# Fitting a nanobody to ribosomal protein uS15

The starting design is a nanobody whose three binding loops, CDR1 to CDR3, rest against a largely helical face of small ribosomal subunit protein uS15 from Roseiflexus castenholzii.

Target: MALEKDEKTAIITDYQIHSSDTGSPQVQVALLTERINGLIEHLKVHPHDHHSRRGLLKLVGRRRRLLAYLASKDKDAYRKLIDSLGLRR

Starting binder: QVQLVESGGGLVQAGGSLRLSCAASGSTSSIRRMGWYRQAPGKQRELVAAIRPLGRTEYADSVKGRFTISRGNAKNTVYLQMNSLSVEDTAVYYCAANGRTRYGSNYGVEGVDYWGQGTQVTVSS

Co-folded model of the target and the binder:
């Protein structure tokens, strides 16, 4: 699901690694996680919505690739991020 | 649906130290920021310290260098280490938390989604 501008701003503010950060892996993964969680909740109510299910799978794949990139560059930042978002391996 | 429970308040002499704890329970996966506010008698509730999900901290000018906010191993717990206490630090201290829909960088009282019951800190001279 797409995020409203105010929701996106709140997530960027909370996960930015410095005050001008709008696009770090941390911010991008946080934004993707909110969208993924919204789609998961939507699919609990609408289990037949196969279009949204395909969208969910695409977002999960994108998040996985960003997390793999972050883990290869900064293992400590990766662990802090997954812990803060409640993500598991 | 988040509950916040503070502990660690009490009476301490000026120059002393005290450590407050706050544990969050319930729907905690949505919590992003946690922090501490305080309210002295006849005064407005004010920010003391806050910690963001990735560990960035913010402090009121009046407590910088004396107070330290930290997050526990279970990230639903925050602590406030208060050193070099003075009588001006006497207040009820409230744990606070913000959820996913917190718009902007507002640390004012109006921007807090969840409050604890508060714990009294009294500093005697």
């Amino acid at each position: 699901m797409a995020l409203e501008k105010d929701e996106k701003t709140a997530i960027i503010t909370d996960y930015q690694i410095h005050s001008s950060d709008t696009g770090s892996p941390q911010v991008q993964v946080a934004l993707l996680t909110e969208r993924i969680n919204g789609l998961i909740e939507h699919l609990k109510v609408h289990p037949h919505d196969h279009h949204s299910r395909r969208g969910l799978l695409k977002l999960v794949g994108r998040r996985r690739r960003l997390l793999a990139y972050l883990a290869s560059k900064d293992k400590d930042a990766y662990r802090k991020l997954i812990d803060s978002l409640g993500l598991r391996r | 649906q988040v509950q916040l429970v503070e502990s660690g308040g009490g009476l301490v002499q000026a120059g002393g130290s005290l450590r407050l704890s706050c544990a969050a329970s319930g729907s905690t996966s949505s919590i992003r920021r946690m922090g501490w506010y305080r309210q002295a008698p006849g005064k407005q509730r004010e920010l003391v310290a806050a910690i963001r999900p990735l560990g960035r901290t913010e402090y009121a000018d009046s407590v910088k260098g004396r107070f330290t906010i930290s997050r526990g191993n279970a990230k639903n717990t925050v602590y406030l280490q208060m050193n070099s206490l003075s009588v001006e630090d006497t207040a009820v201290y409230y744990c606070a938390a913000n959820g996913r829909t917190r718009y902007g960088s507002n640390y004012g009282v109006e921007g807090v989604d969840y409050w604890g019951q508060g714990t009294q800190v009294t500093v005697s001279s």

Numbering is sequential along each chain, not by an antibody scheme. Every structure here, and every gain, loss or neutral effect, is a computational estimate rather than a measurement.

The binder's Arg32, Arg33 and Arg100 form salt bridges with an acidic patch made of target Glu7, Asp14 and Glu34. In CDR2, the binder's Pro53 and Leu54 lie against target Tyr15, while its Arg52 and Arg56 supply hydrogen bonds. Each mutant is built from, and compared with, the best design so far, called the template.

## 1. L54Q and G104A

Problem: Binder Leu54 nestles against target Tyr15, Gln26 and Leu81, and binder Gly104 grazes target Thr13. Do these edits improve binding, or are they a liability?

Solution: They are a severe predicted liability, leaving no reliable pose. A polar glutamine probably suits this largely hydrophobic patch poorly, though G104A may share the blame.

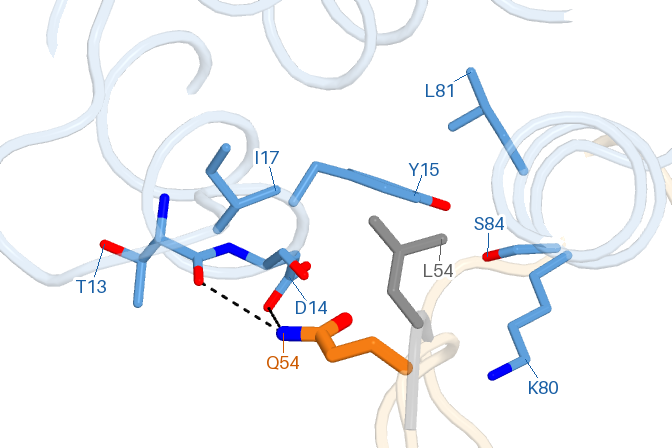
L54Q near target Tyr15, Lys80 and Leu81, with the old side chain gray, the new one orange and target residues blue. The close-ups each come from a single predicted structure, whose polar contacts are dashed; the text goes by what most predictions agree on, which may be fewer bonds.

## 2. R102L and S105H

Problem: In CDR3, Arg102 brushes target Ala10 and Ser105 brushes target Thr13. What's the verdict on replacing both?

Solution: Neutral. Predicted binding is about the same, and the template stays. Neither new residue holds a contact, and binder Arg100 loses target Glu34, suggesting that this salt bridge is dispensable here.

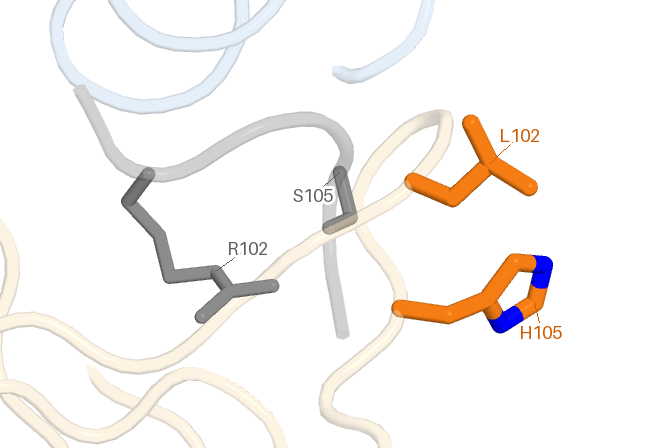
R102L and S105H, with the old binder overlaid on the new pose and no target residue close enough to draw.

## 3. P53I, R56L, G104S and G111S

Problem: Binder Pro53 rests on target Asp14 and Tyr15, and binder Arg56 hydrogen-bonds to target Gln16. In CDR3, Gly104 skims target Thr13 and Gly111 has no stable partner. Would this mutant bind more weakly than the template, or more strongly?

Solution: More strongly, by prediction, and it becomes the template. Ile53 meets target Tyr15 and Ser84, while Leu56 lies along the target's Gln16, Ile17 and His18 loop. The serines make little or no contact, so nonpolar packing by CDR2 is the likeliest cause, though no edit is isolated.

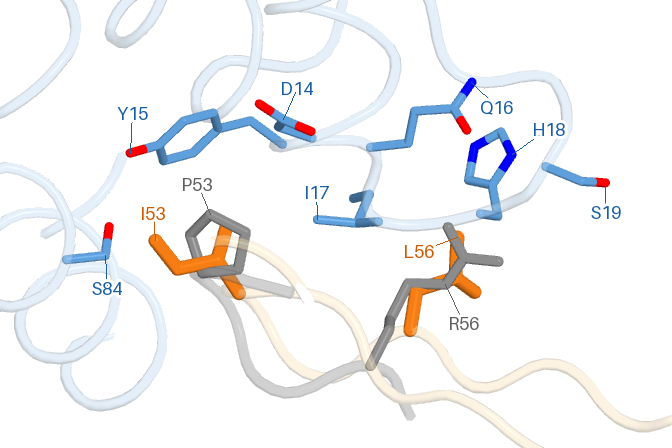
P53I and R56L beside target Tyr15, Gln16, Ile17, His18 and Ser84.

## 4. I53P and V109T

Problem: Binder Ile53 touches target Tyr15 and Ser84, while Val109 in CDR3 has no lasting contact. Would these edits be worth keeping?

Solution: Not especially; computed binding barely changes, so the template stands. Pro53 returns to target Asp14 and Tyr15, and CDR3 picks up contacts. That proline is tolerated hints that Leu56 drives the previous gain.

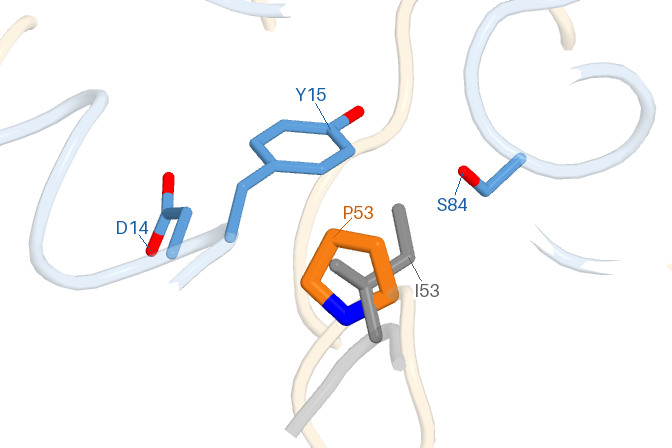
I53P beside target Asp14, Tyr15 and Ser84.

## 5. R102A and Y103D

Problem: In CDR3, Arg102 now lacks a regular partner and Tyr103 leans on target Glu7. Are these edits a help or a liability?

Solution: A large predicted liability. Ala102 only grazes target Asp14, and Asp103 target Thr13. Since mutant 2 tolerates losing Arg102, the likelier problem is the further shift toward negative charge near an acidic surface.

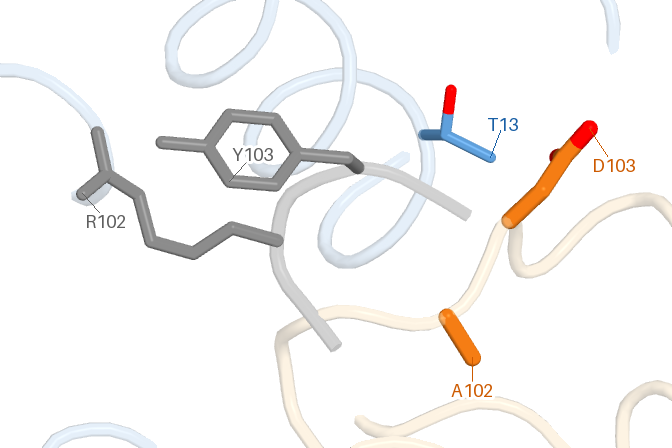
R102A and Y103D with target Thr13, the old binder overlaid on the new pose.

## 6. G55W and L56Y

Problem: In CDR2, Gly55 makes no stable contact and Leu56 covers target Gln16, Ile17 and His18. What's the verdict on two aromatics here?

Solution: Unfavourable, with far weaker predicted binding and no dependable pose. The rings may crowd the interface, or the loop may need glycine's backbone freedom.

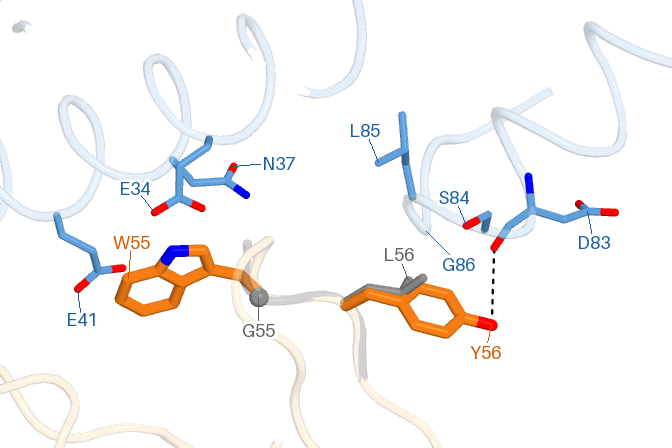
G55W and L56Y with target Glu34, Asn37 and Leu85, the old binder overlaid on the new pose.

## 7. G55Q and L56V

Problem: Glutamine now replaces the binder's unengaged Gly55, and valine shortens its Leu56, which lines the target's Gln16 loop. Would binding be weaker or stronger?

Solution: Far weaker, the prediction says, again without a convincing pose. Losing Gly55 is common to this mutant and the last, which implicates loop shape, but both also remove Leu56.

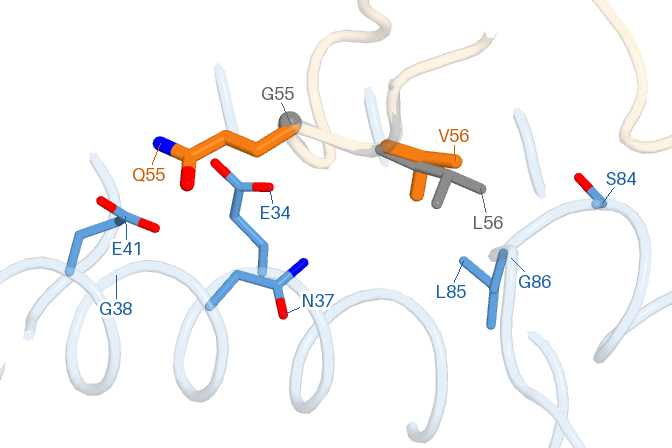
G55Q and L56V with target Glu34, Asn37 and Ser84, the old binder overlaid on the new pose.

## 8. I53P, L56R, S104G and N106S

Problem: Binder Ile53 and Leu56 span target Tyr15 through His18, plus Ser84. In CDR3, Ser104 skims target Ala10 and Asn106 holds no contact. Would these edits be worth adopting?

Solution: No, modelled binding falls sharply. The pose shifts, Arg56 scarcely reaches target Gln16, and binder Arg52 loses its hydrogen bond to that residue. With proline tolerated in mutant 4, L56R is the main suspect.

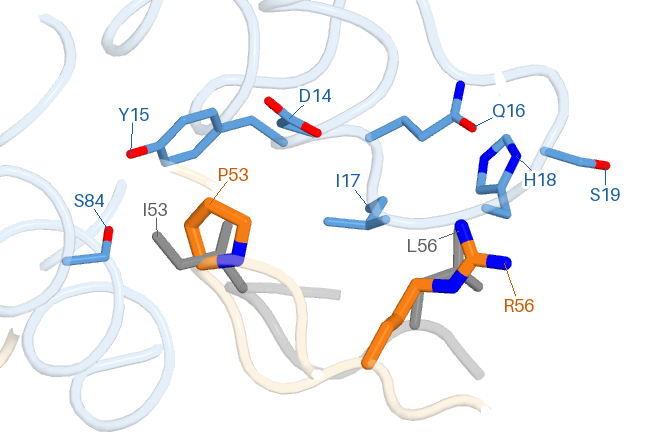
I53P and L56R beside target Tyr15, Gln16 and His18.

## 9. I53P, L56G, T101Y and S104G

Problem: Binder Ile53 sits on target Tyr15 and Ser84, and binder Leu56 on the target's Gln16 loop. In CDR3, Thr101 and Ser104 brush target Ala10. Do these edits improve binding or hinder it?

Solution: They are predicted to hinder it. Tyr101 lies against target Thr9, Ala10 and Thr13 and hydrogen-bonds to target Asp14, but Gly56 holds nothing and the binder shifts. The new contacts apparently cannot replace the leucine's.

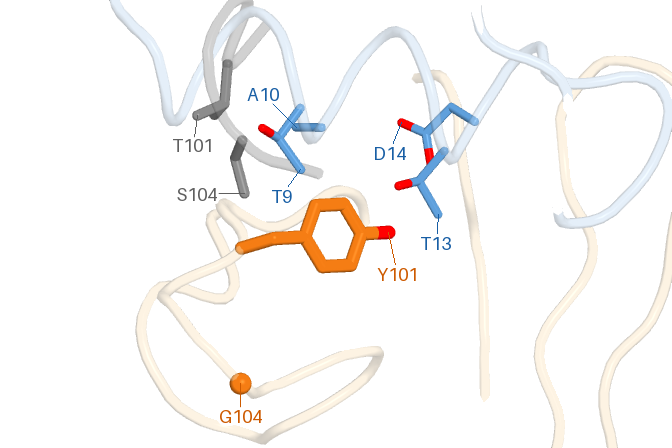
T101Y and S104G with target Thr9, Ala10, Thr13 and Asp14, the old binder overlaid on the new pose.

## 10. I53P and L56G

Problem: Only the binder's Ile53 and Leu56 change, where they cover target Tyr15 through His18 and Ser84. What's the verdict?

Solution: Unfavourable, with weaker computed binding. Gly56 loses touch, the pose moves, and binder Arg52 gives up its hydrogen bonds to target Thr13 and Gln16. Set beside mutant 4, this suggests that Leu56 also holds its neighbours in position.

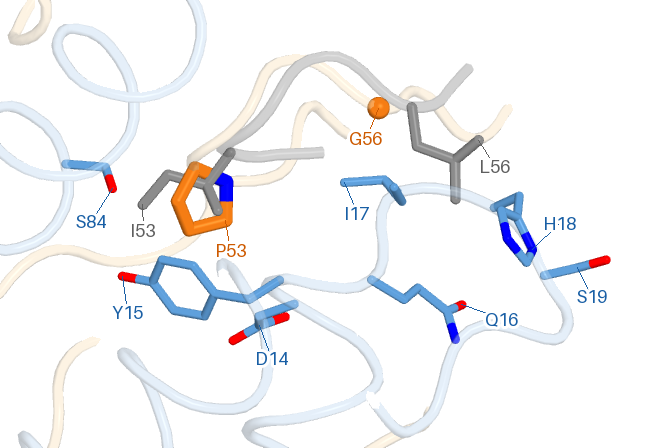
I53P and L56G beside target Tyr15, Gln16, Ile17 and His18.

## 11. S29F and S104G

Problem: Ser29 in CDR1 has no consistent partner, and Ser104 in CDR3 just reaches target Ala10. Would this mutant bind more weakly or more strongly?

Solution: Slightly more strongly, as modelled, and it becomes the template. Neither new residue keeps hold of the target, so contacts do not explain the small gain.

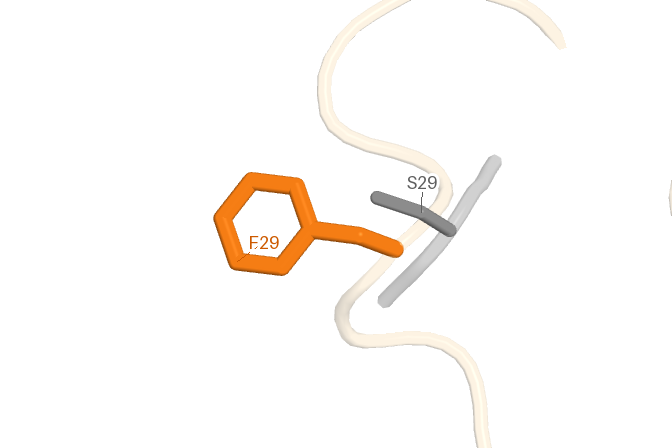
S29F, with no target residue close enough to draw.

## 12. I53K and G99R

Problem: Binder Ile53 rests against target Tyr15 and Ser84, while Gly99 in CDR3 makes no lasting contact. Would two positive charges be worth keeping?

Solution: No, predicted binding drops steeply and no clear pose emerges. Lysine may be costly to bury against target Tyr15, or arginine may distort CDR3. An acidic target need not welcome positive charge everywhere.

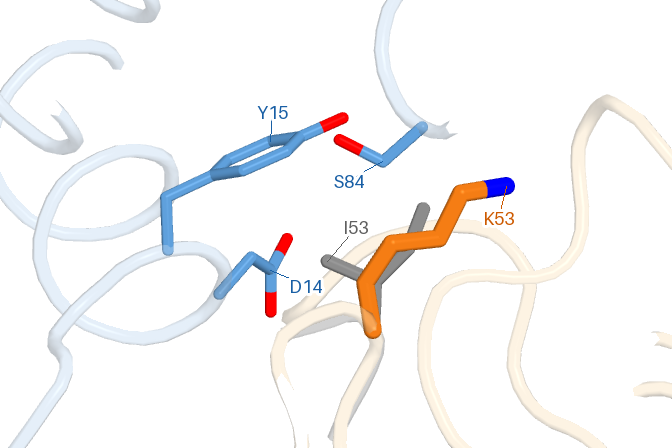
I53K beside target Asp14, Tyr15 and Ser84.

## 13. F29S, I53P, L56G and G99T

Problem: The binder's Phe29 and Gly99 lack stable contacts, its Ile53 meets target Tyr15 and Ser84, and its Leu56 meets target Gln16 and His18. Are these edits an improvement or a liability?

Solution: A major predicted liability, with no trustworthy pose. The drop exceeds that of mutant 10, which shares the CDR2 edits, so replacing Gly99 may add harm, though F29S is not excluded.

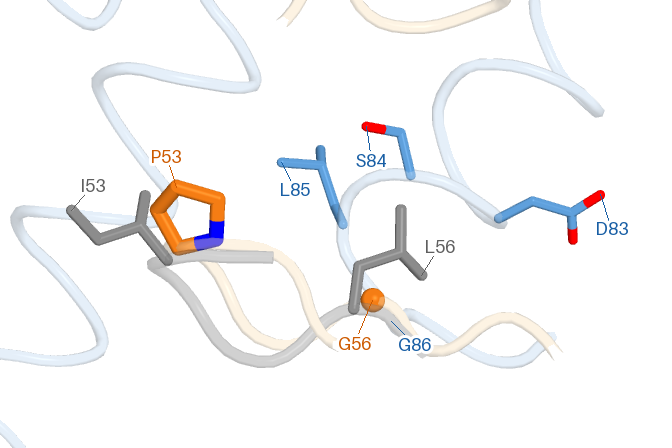
I53P and L56G with target Asp83 through Gly86, the old binder overlaid on the new pose.

## 14. R52L and I53D

Problem: Binder Arg52 hydrogen-bonds to the target's Thr13 backbone and Gln16, and binder Ile53 adjoins target Tyr15 and Ser84. What's the verdict on this pair?

Solution: Strongly unfavourable for predicted binding, and the pose is uncertain. Leucine's side chain cannot donate arginine's hydrogen bonds, and aspartate would bring like charge near target Asp14. Either could be responsible.

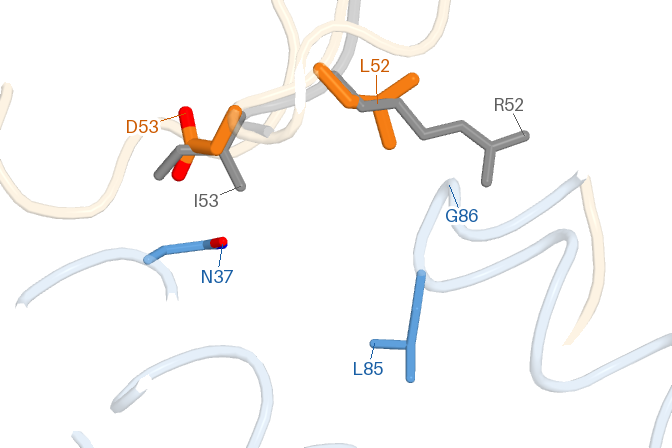
R52L and I53D with target Asn37, Leu85 and Gly86, the old binder overlaid on the new pose.

## 15. L56S and T101Y

Problem: Binder Leu56 lies on target Gln16 and His18. Binder Thr101 now touches target Thr13 and hydrogen-bonds to target Asp14 through both backbone and side chain. Would this mutant bind more weakly or more strongly?

Solution: Much more weakly, by prediction, with no settled pose. Serine is probably too small and polar to replace leucine, and tyrosine, though accommodated in mutant 9, may disturb the bonds threonine makes here.

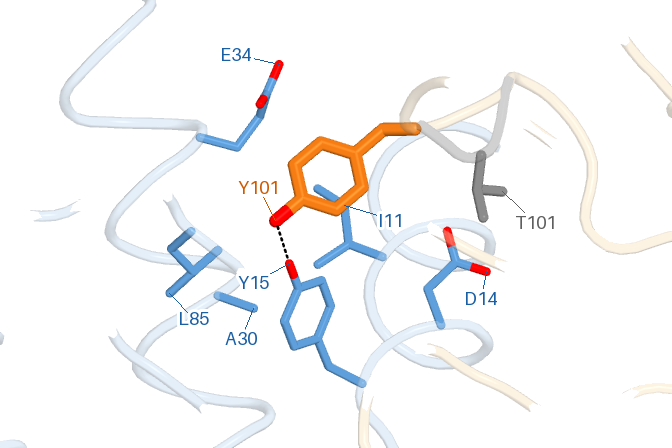
T101Y with target Ile11, Asp14 and Tyr15, the old binder overlaid on the new pose.

## 16. Y103H and S105A

Problem: In CDR3, Tyr103 leans on target Asp6 and Ser105 has no regular contact. Would these edits be worth keeping?

Solution: Yes, computed binding improves, and this becomes the template. His103 holds no contact and Ala105 only grazes target Thr13, so the contacts leave the gain unexplained. The tyrosine does appear dispensable, which supports charge as the problem in mutant 5.

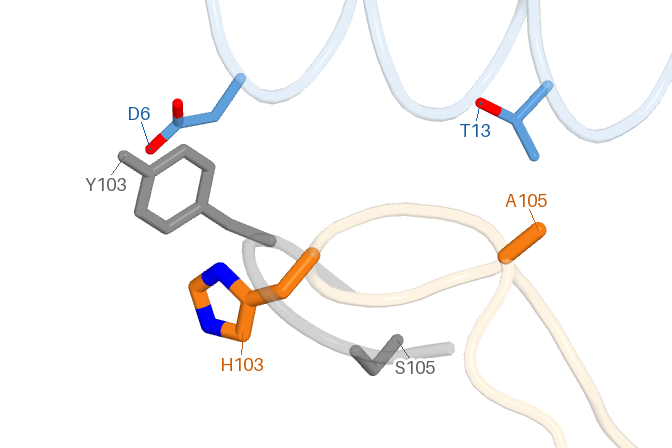
Y103H and S105A with target Asp6 and Thr13.

## 17. I53P and L56K

Problem: Binder Ile53 still contacts target Tyr15 and Ser84, and binder Leu56 target Gln16 and His18. Do these edits improve binding, or are they a liability?

Solution: They are a large predicted liability. Lys56 merely skims the target loop, the pose shifts, and binder Arg52 loses target Gln16. As in mutant 8, a flexible, charged side chain seems a poor substitute for leucine.

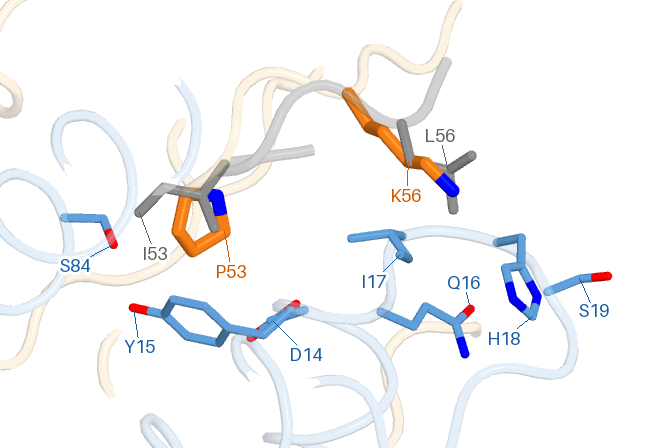
I53P and L56K beside target Tyr15, Gln16, Ile17 and His18.

## What this target wants

The best design is mutant 16, carrying S29F, P53I, R56L, Y103H, S105A and G111S. It is predicted to bind far better than the start, with moderate confidence in its interface.

Final binder: QVQLVESGGGLVQAGGSLRLSCAASGSTFSIRRMGWYRQAPGKQRELVAAIRILGLTEYADSVKGRFTISRGNAKNTVYLQMNSLSVEDTAVYYCAANGRTRHGANYGVESVDYWGQGTQVTVSS

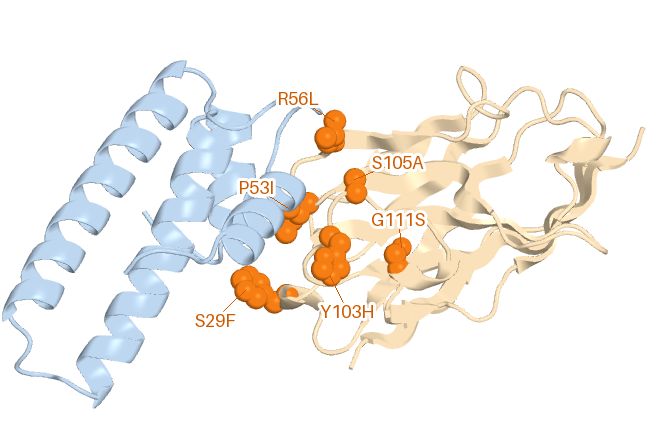
The final complex, with the target pale blue, the binder pale orange and side chains that differ from the start as orange spheres.

The predictions favor a nonpolar CDR2 with polar support. The clearest preference is leucine at binder position 56, against target Gln16 and His18. Binder Leu54 fits among target Tyr15, Gln26, Lys80 and Leu81, while position 53 accepts isoleucine or proline against target Tyr15.

Around this core, binder Arg52 hydrogen-bonds to target Thr13 and Gln16. The binder's Arg32 and Thr101 engage target Asp14 by salt bridge and hydrogen bonds respectively, and its Arg100 pairs with target Glu7 and Glu34. Binder Phe29 reaches target Gly86 in the final model.

The predictions disfavor charged or tiny side chains at binder position 56. They also caution against charge at 53, polarity at 54, an acid at 103, and replacing Arg52, Gly55 or Gly99, although all these warnings rest on mutants with several edits.